Mutating a nanobody against an ECF sigma factor

The starting design is a nanobody modelled against an RNA polymerase sigma-70 factor of the ECF subfamily, from Flavobacteriaceae. Every structure and effect here comes from computational prediction, not measurement.

Target: MANQDEFIAKIQEHKGMINKILYLYADSLEERKDLRQEILAAAWKSYPKFENRAKFSTWLYRIGLNVSFMRLRKKERTKSWDTEHTELSTPQSGSLEGKELLAYIMGLLQPIEKSIVMLLIEGYDQQEISEVLGISPGNTRVKIHRLRKKLEDYGVKEIA

Starting nanobody: QVQLQESGGGLVQAGGSLRLSCAASGSTSSIQYMGWYRQAPGKEREQVAGIFGKVLTLYADSVKGRFTISRDNDTVYLQMNSLKPEDTAVYYCAANSGFSFLRAGGIDYWGQGTQVTVSS

Numbering runs sequentially along each chain, without an antibody scheme. The nanobody's CDR2 lies along the target's C-terminal stretch, with V55 and T57 making backbone hydrogen bonds to target I159 and K157. Binder F52 and F101 share a hydrophobic patch formed by target L102, M106 and I121, while CDR3 also reaches target L24 and D27. Each round mutates the best design so far, the incumbent.

1. If Y33I/S100Q/F101Y were made, would binding suffer? Result: Yes, predicted binding suffers badly. In CDR1, Y33 rests on target L102, which isoleucine only grazes. In CDR3, Q100 merely brushes target Y23, and Y101 keeps target L102 but loses M106 and I121. Binder Q47 and L102 each lose a hydrogen bond too. Thinner hydrophobic packing may be responsible, but no single mutation can be blamed.

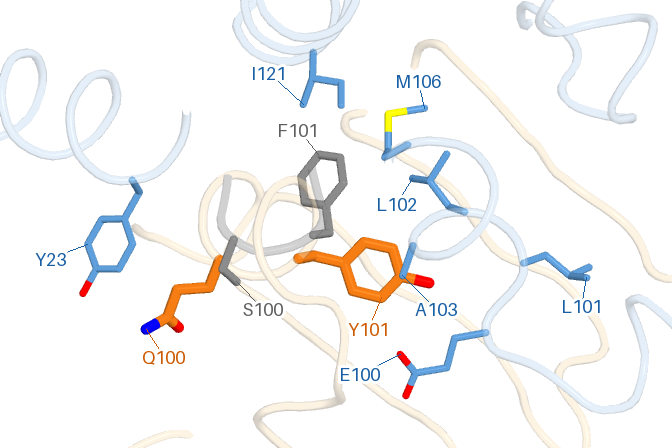
F101Y and S100Q with target Y23, L102, M106 and I121; old side chains are gray, new ones orange and target residues blue. Here and below, any dashes link polar atoms that lie close in one sampled model; the text goes by what most predictions agree on, which may be fewer bonds.

2. Would you expect L58D/S97E/R103I to loosen the binder's hold? Result: Yes, the predicted hold loosens sharply. No reliable pose emerges. Aspartate puts a charge where CDR2's L58 meets target L101, I105, G155 and V156, and isoleucine cannot reproduce the salt bridge from CDR3's R103 to target D27. Either could hurt, as could the charge replacing S97, which has no stable target contact.

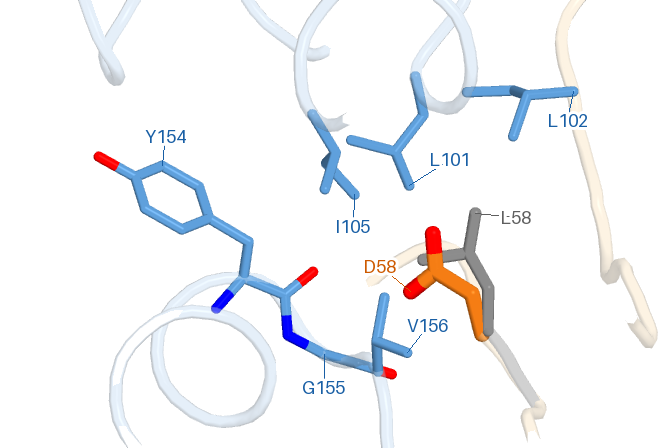
L58D overlaid on the earlier pose, with target L101, I105 and V156.

3. Judge the R103L variant: does binding drop? Result: Yes, it is predicted to drop steeply. Besides pairing with target D27, R103 lies against Y23 and L24 and hydrogen-bonds to the L24 backbone. With leucine, the complex cannot be modelled confidently, suggesting that this position needs some polar character.

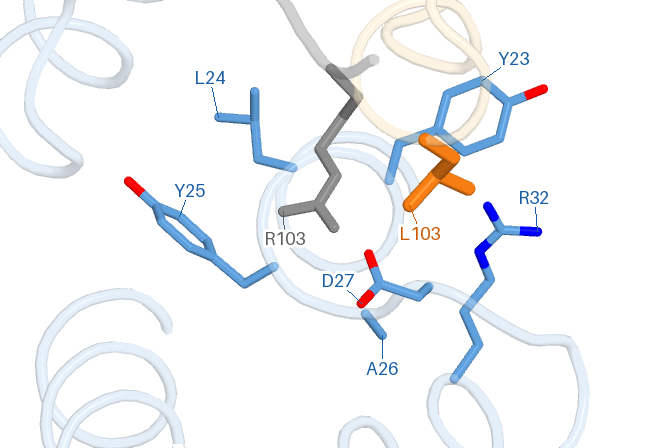
R103L overlaid on the earlier pose, with target Y23, L24 and D27.

4. Does I51P/F101L/L102V make a better binder? Result: No, a much worse one in the prediction. The pose becomes uncertain. Proline may distort CDR2 where I51 touches target I159. The other mutations shrink CDR3 side chains: F101 on the hydrophobic patch, and binder L102 against target L24, M106, K114 and V117. Their effects cannot be separated.

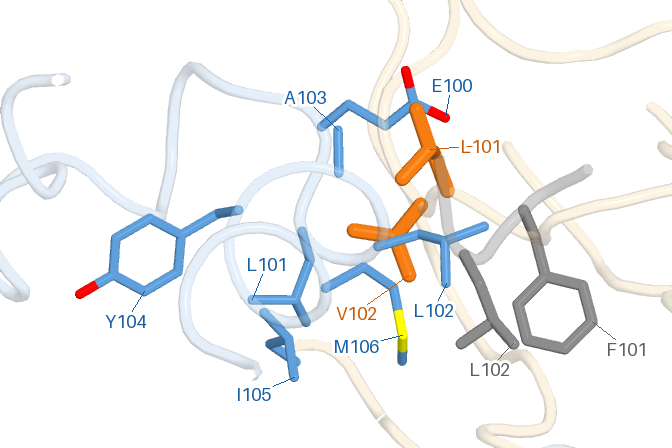
L102V and F101L overlaid on the earlier pose, with target L101, L102 and M106.

5. If R103Q were made, would binding suffer? Result: No, it is predicted to hold roughly steady. Glutamine gives up the contacts with target Y23, L24 and D27 and settles against L72. Binder Q32 and F99 pick up target L24 as binder L102 leaves it. The salt bridge thus seems dispensable, perhaps because the loop can rearrange around a polar replacement. The starting design remains the incumbent.

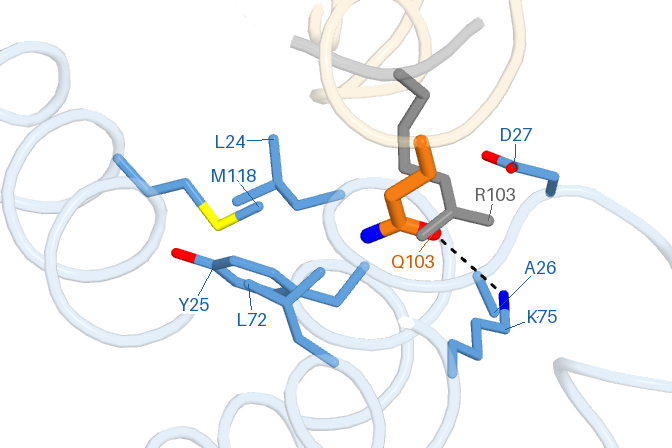
R103Q with target L24, D27 and L72.

6. Would you expect L102R to loosen the hold? Result: Yes, the modelled hold is far looser. The binder's leucine sits among largely nonpolar target side chains, with its backbone hydrogen-bonded to target K114. Arginine yields no dependable pose, plausibly because its charge suits neither those surroundings nor the nearby lysine.

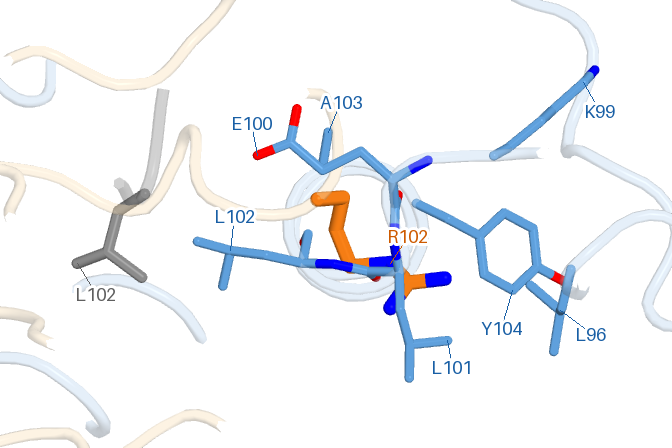
L102R overlaid on the earlier pose, with target E100, L101 and L102.

7. Judge the L58F/S97E/R103I variant: does binding drop? Result: Yes, predicted binding falls a long way. The model finds no convincing placement. Position 58 stays hydrophobic this time, so a charge there is not needed for failure. The larger ring may fit poorly by target L101, but S97E and R103I, shared with round 2, are also suspects.

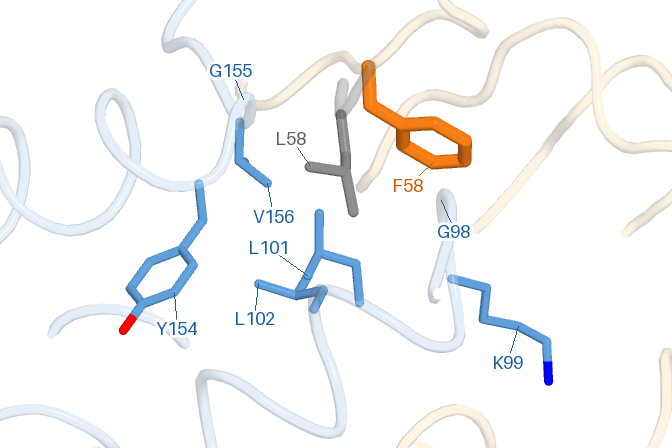
L58F with target L101, G155 and V156.

8. Does L56R make a better binder? Result: No, it is predicted to be far worse. L56 lies against target V156 and E158, between the CDR2 residues that bond to the target's backbone. Arginine might seem a natural partner for E158, yet the pose is no longer trustworthy. Leucine's compact nonpolar packing probably matters more than a possible charge pair.

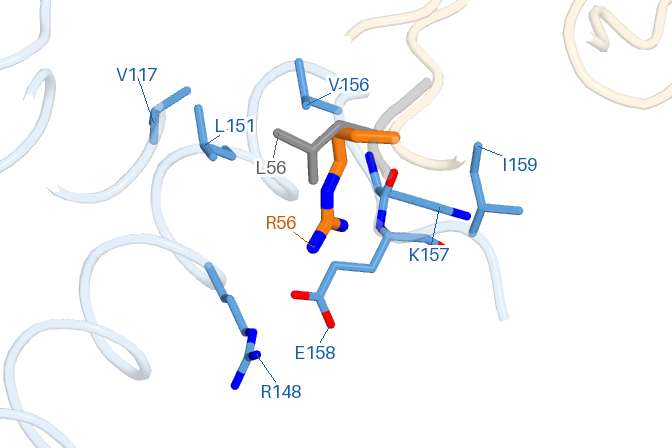
L56R overlaid on the earlier pose, with target V156, K157 and E158.

9. If L58I/F99V/L102N were made, would binding suffer? Result: Yes, severely, according to the prediction. No pose is well supported. Valine is unlikely to span target K20, M118, I121 and E122 as CDR3's F99 does, asparagine makes binder position 102 polar, and isoleucine reshapes position 58. Any of these could disrupt packing.

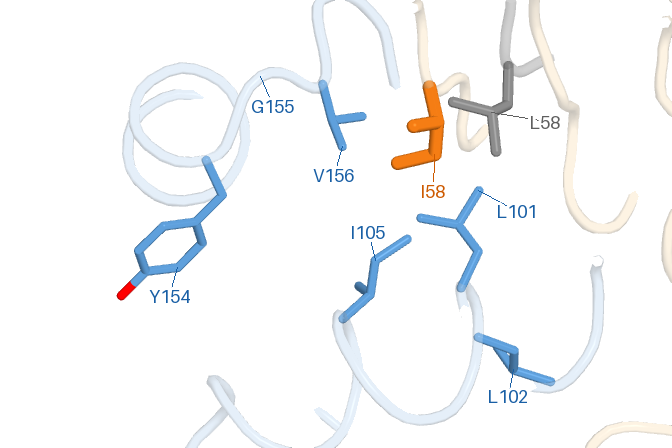
L58I with target L101, I105 and V156.

10. Would you expect S97W to loosen the hold? Result: Yes, the computed hold weakens greatly. S97 has no lasting contact with the target, and tryptophan leaves the binding mode unresolved, so contacts do not explain this. A bulky ring near the base of CDR3 may disturb the loop's shape.

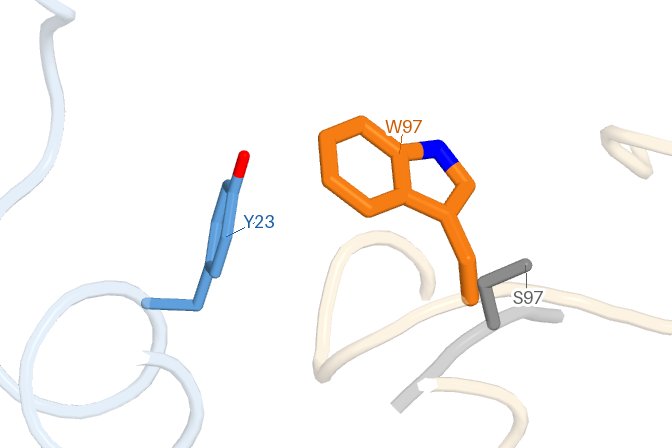
S97W with target Y23.

11. Judge the Y33W/L56H/L58I variant: does binding drop? Result: Yes, it plunges in the prediction. Tryptophan enlarges the ring facing target L102, while histidine and isoleucine alter the CDR2 leucines touching target V156. With no credible pose to inspect, poorer fit is only a guess, and the culprit is unknown.

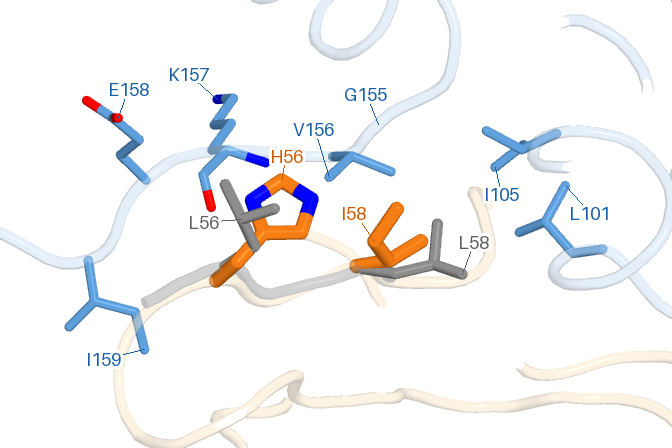
L56H and L58I overlaid on the earlier pose, with target L101, V156 and E158.

12. Does F52L/F101T/R103Y make a better binder? Result: Yes, it is predicted to. L52 retains only target I121, and T101 leaves the hydrophobic patch to skim D27. Y103 reaches a different surface, lying against target L72, E76, K114 and M118, with a hydrogen bond to E76 and another from its backbone to K114. Binder F99 gains a backbone bond to target L24, and framework R45 pairs with target E100. Tyrosine's ring and hydroxyl seem suited to this mixed site, though no mutation can take sole credit. This variant becomes the incumbent.

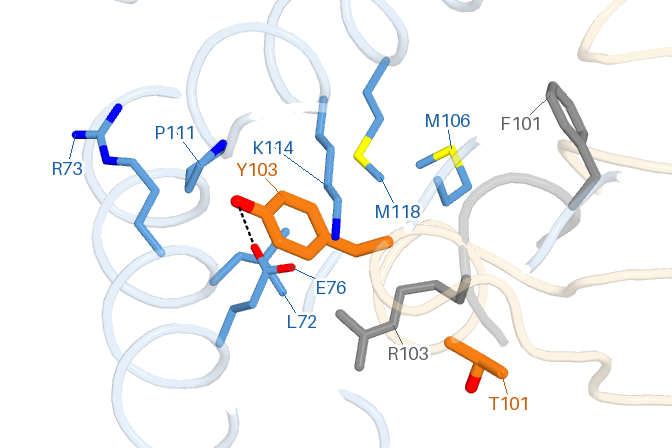
R103Y and F101T with target L72, E76, K114 and M118.

13. If T101R were made, would binding suffer? Result: No, predicted binding improves. Like threonine, arginine only brushes target D27. Binder E46 gains contact with target K99, the R45 salt bridge disappears, and binder D108 approaches the like-charged D27. These contacts do not clearly explain the gain, although a positive charge may ease that repulsion. T101R is carried forward.

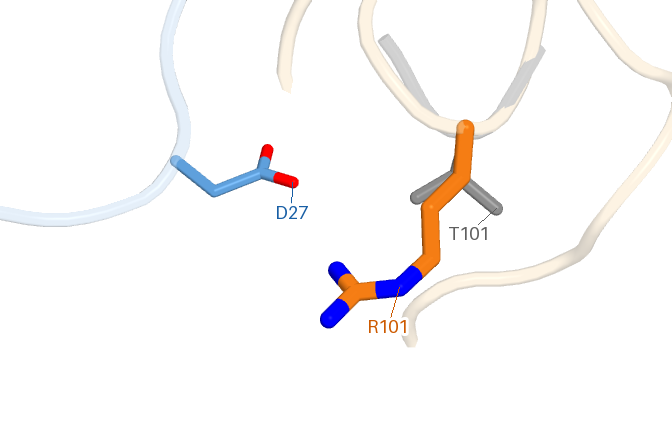
T101R with target D27.

14. Would you expect L58F to loosen the hold? Result: Yes, it is predicted to loosen considerably. The incumbent's leucine touches target L101, and phenylalanine adds L102 and V156. However, the pose shifts, binder E46 leaves target K99, and framework Q47 loses its hydrogen bonds to the backbone of target K99 and L102. The ring apparently gains packing at its neighbours' expense.

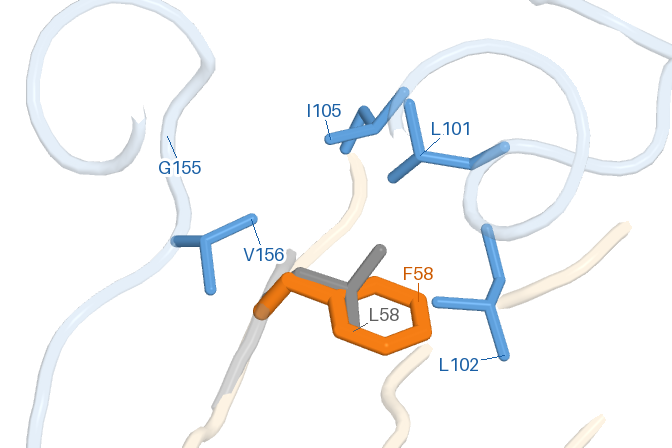
L58F with target L101, L102 and V156.

15. Judge the L52I variant: does binding drop? Result: Yes, modelled binding drops sharply. Isoleucine keeps target I121 and adds L102, but binder Q32 loses I121, and hydrogen bonds from binder Q47 to target K99 and from binder S100 to target K75 disappear. Branching next to the backbone may nudge CDR2 enough to unsettle these contacts.

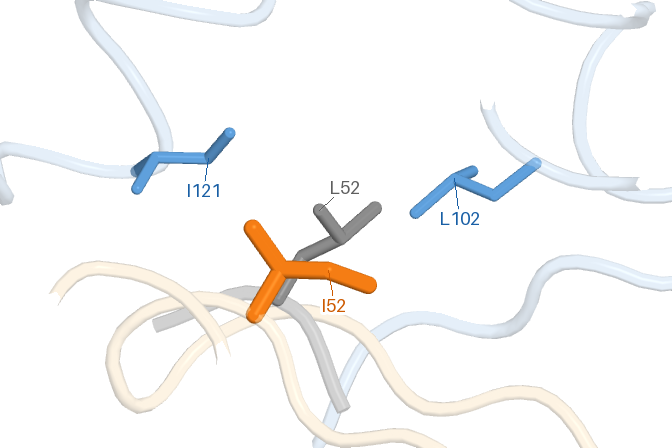
L52I with target L102 and I121.

16. Does Y33I make a better binder? Result: No, the prediction is much worse. Where tyrosine touches target L102, isoleucine meets E100, L102 and A103 in a shifted pose. New hydrogen bonds form, but binder Q32 loses target I121, binder E46 and Q47 lose their contacts with target K99, and binder E44 nears the like-charged target E97. Tyrosine may help set the docking angle.

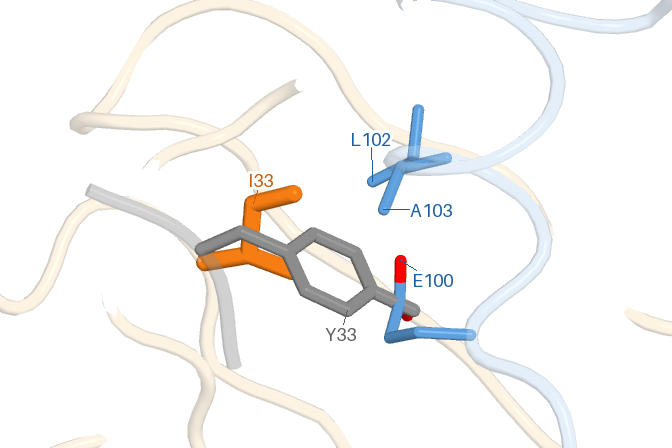
Y33I with target E100, L102 and A103.

The best design overall comes from round 13 and carries F52L/F101R/R103Y. Its interface is modelled confidently, and it is predicted to bind far better than the start.

Final nanobody: QVQLQESGGGLVQAGGSLRLSCAASGSTSSIQYMGWYRQAPGKEREQVAGILGKVLTLYADSVKGRFTISRDNDTVYLQMNSLKPEDTAVYYCAANSGFSRLYAGGIDYWGQGTQVTVSS

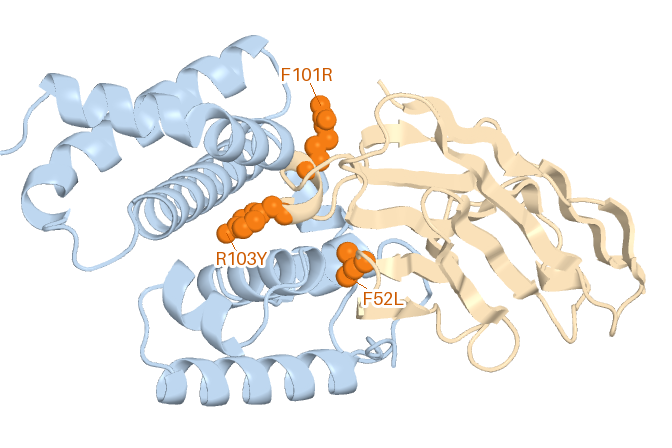
The final complex, with the target pale blue, the binder pale orange and side chains that differ from the start as orange spheres.

Against this target, the predictions favor a CDR2 whose V55 and T57 bond to the target's C-terminal backbone, with leucines at 52, 56 and 58 packing against target I121, V156 and L101, respectively. They also favor keeping binder Y33 on target L102 and binder Q47 bonded to the target backbone around K99 to L102. In CDR3, the preferred combination is F99 across target L24, Y25, M118 and I121, arginine at 101 near target D27, leucine at 102 by target M106, and tyrosine at 103 among target L72, E76 and K114.

The models disfavor arginine at binder positions 56 and 102, great bulk at 97, a purely aliphatic side chain at 103, phenylalanine at 58, and isoleucine at 33 or 52. Extra local packing is not expected to help when it costs the surrounding hydrogen bonds.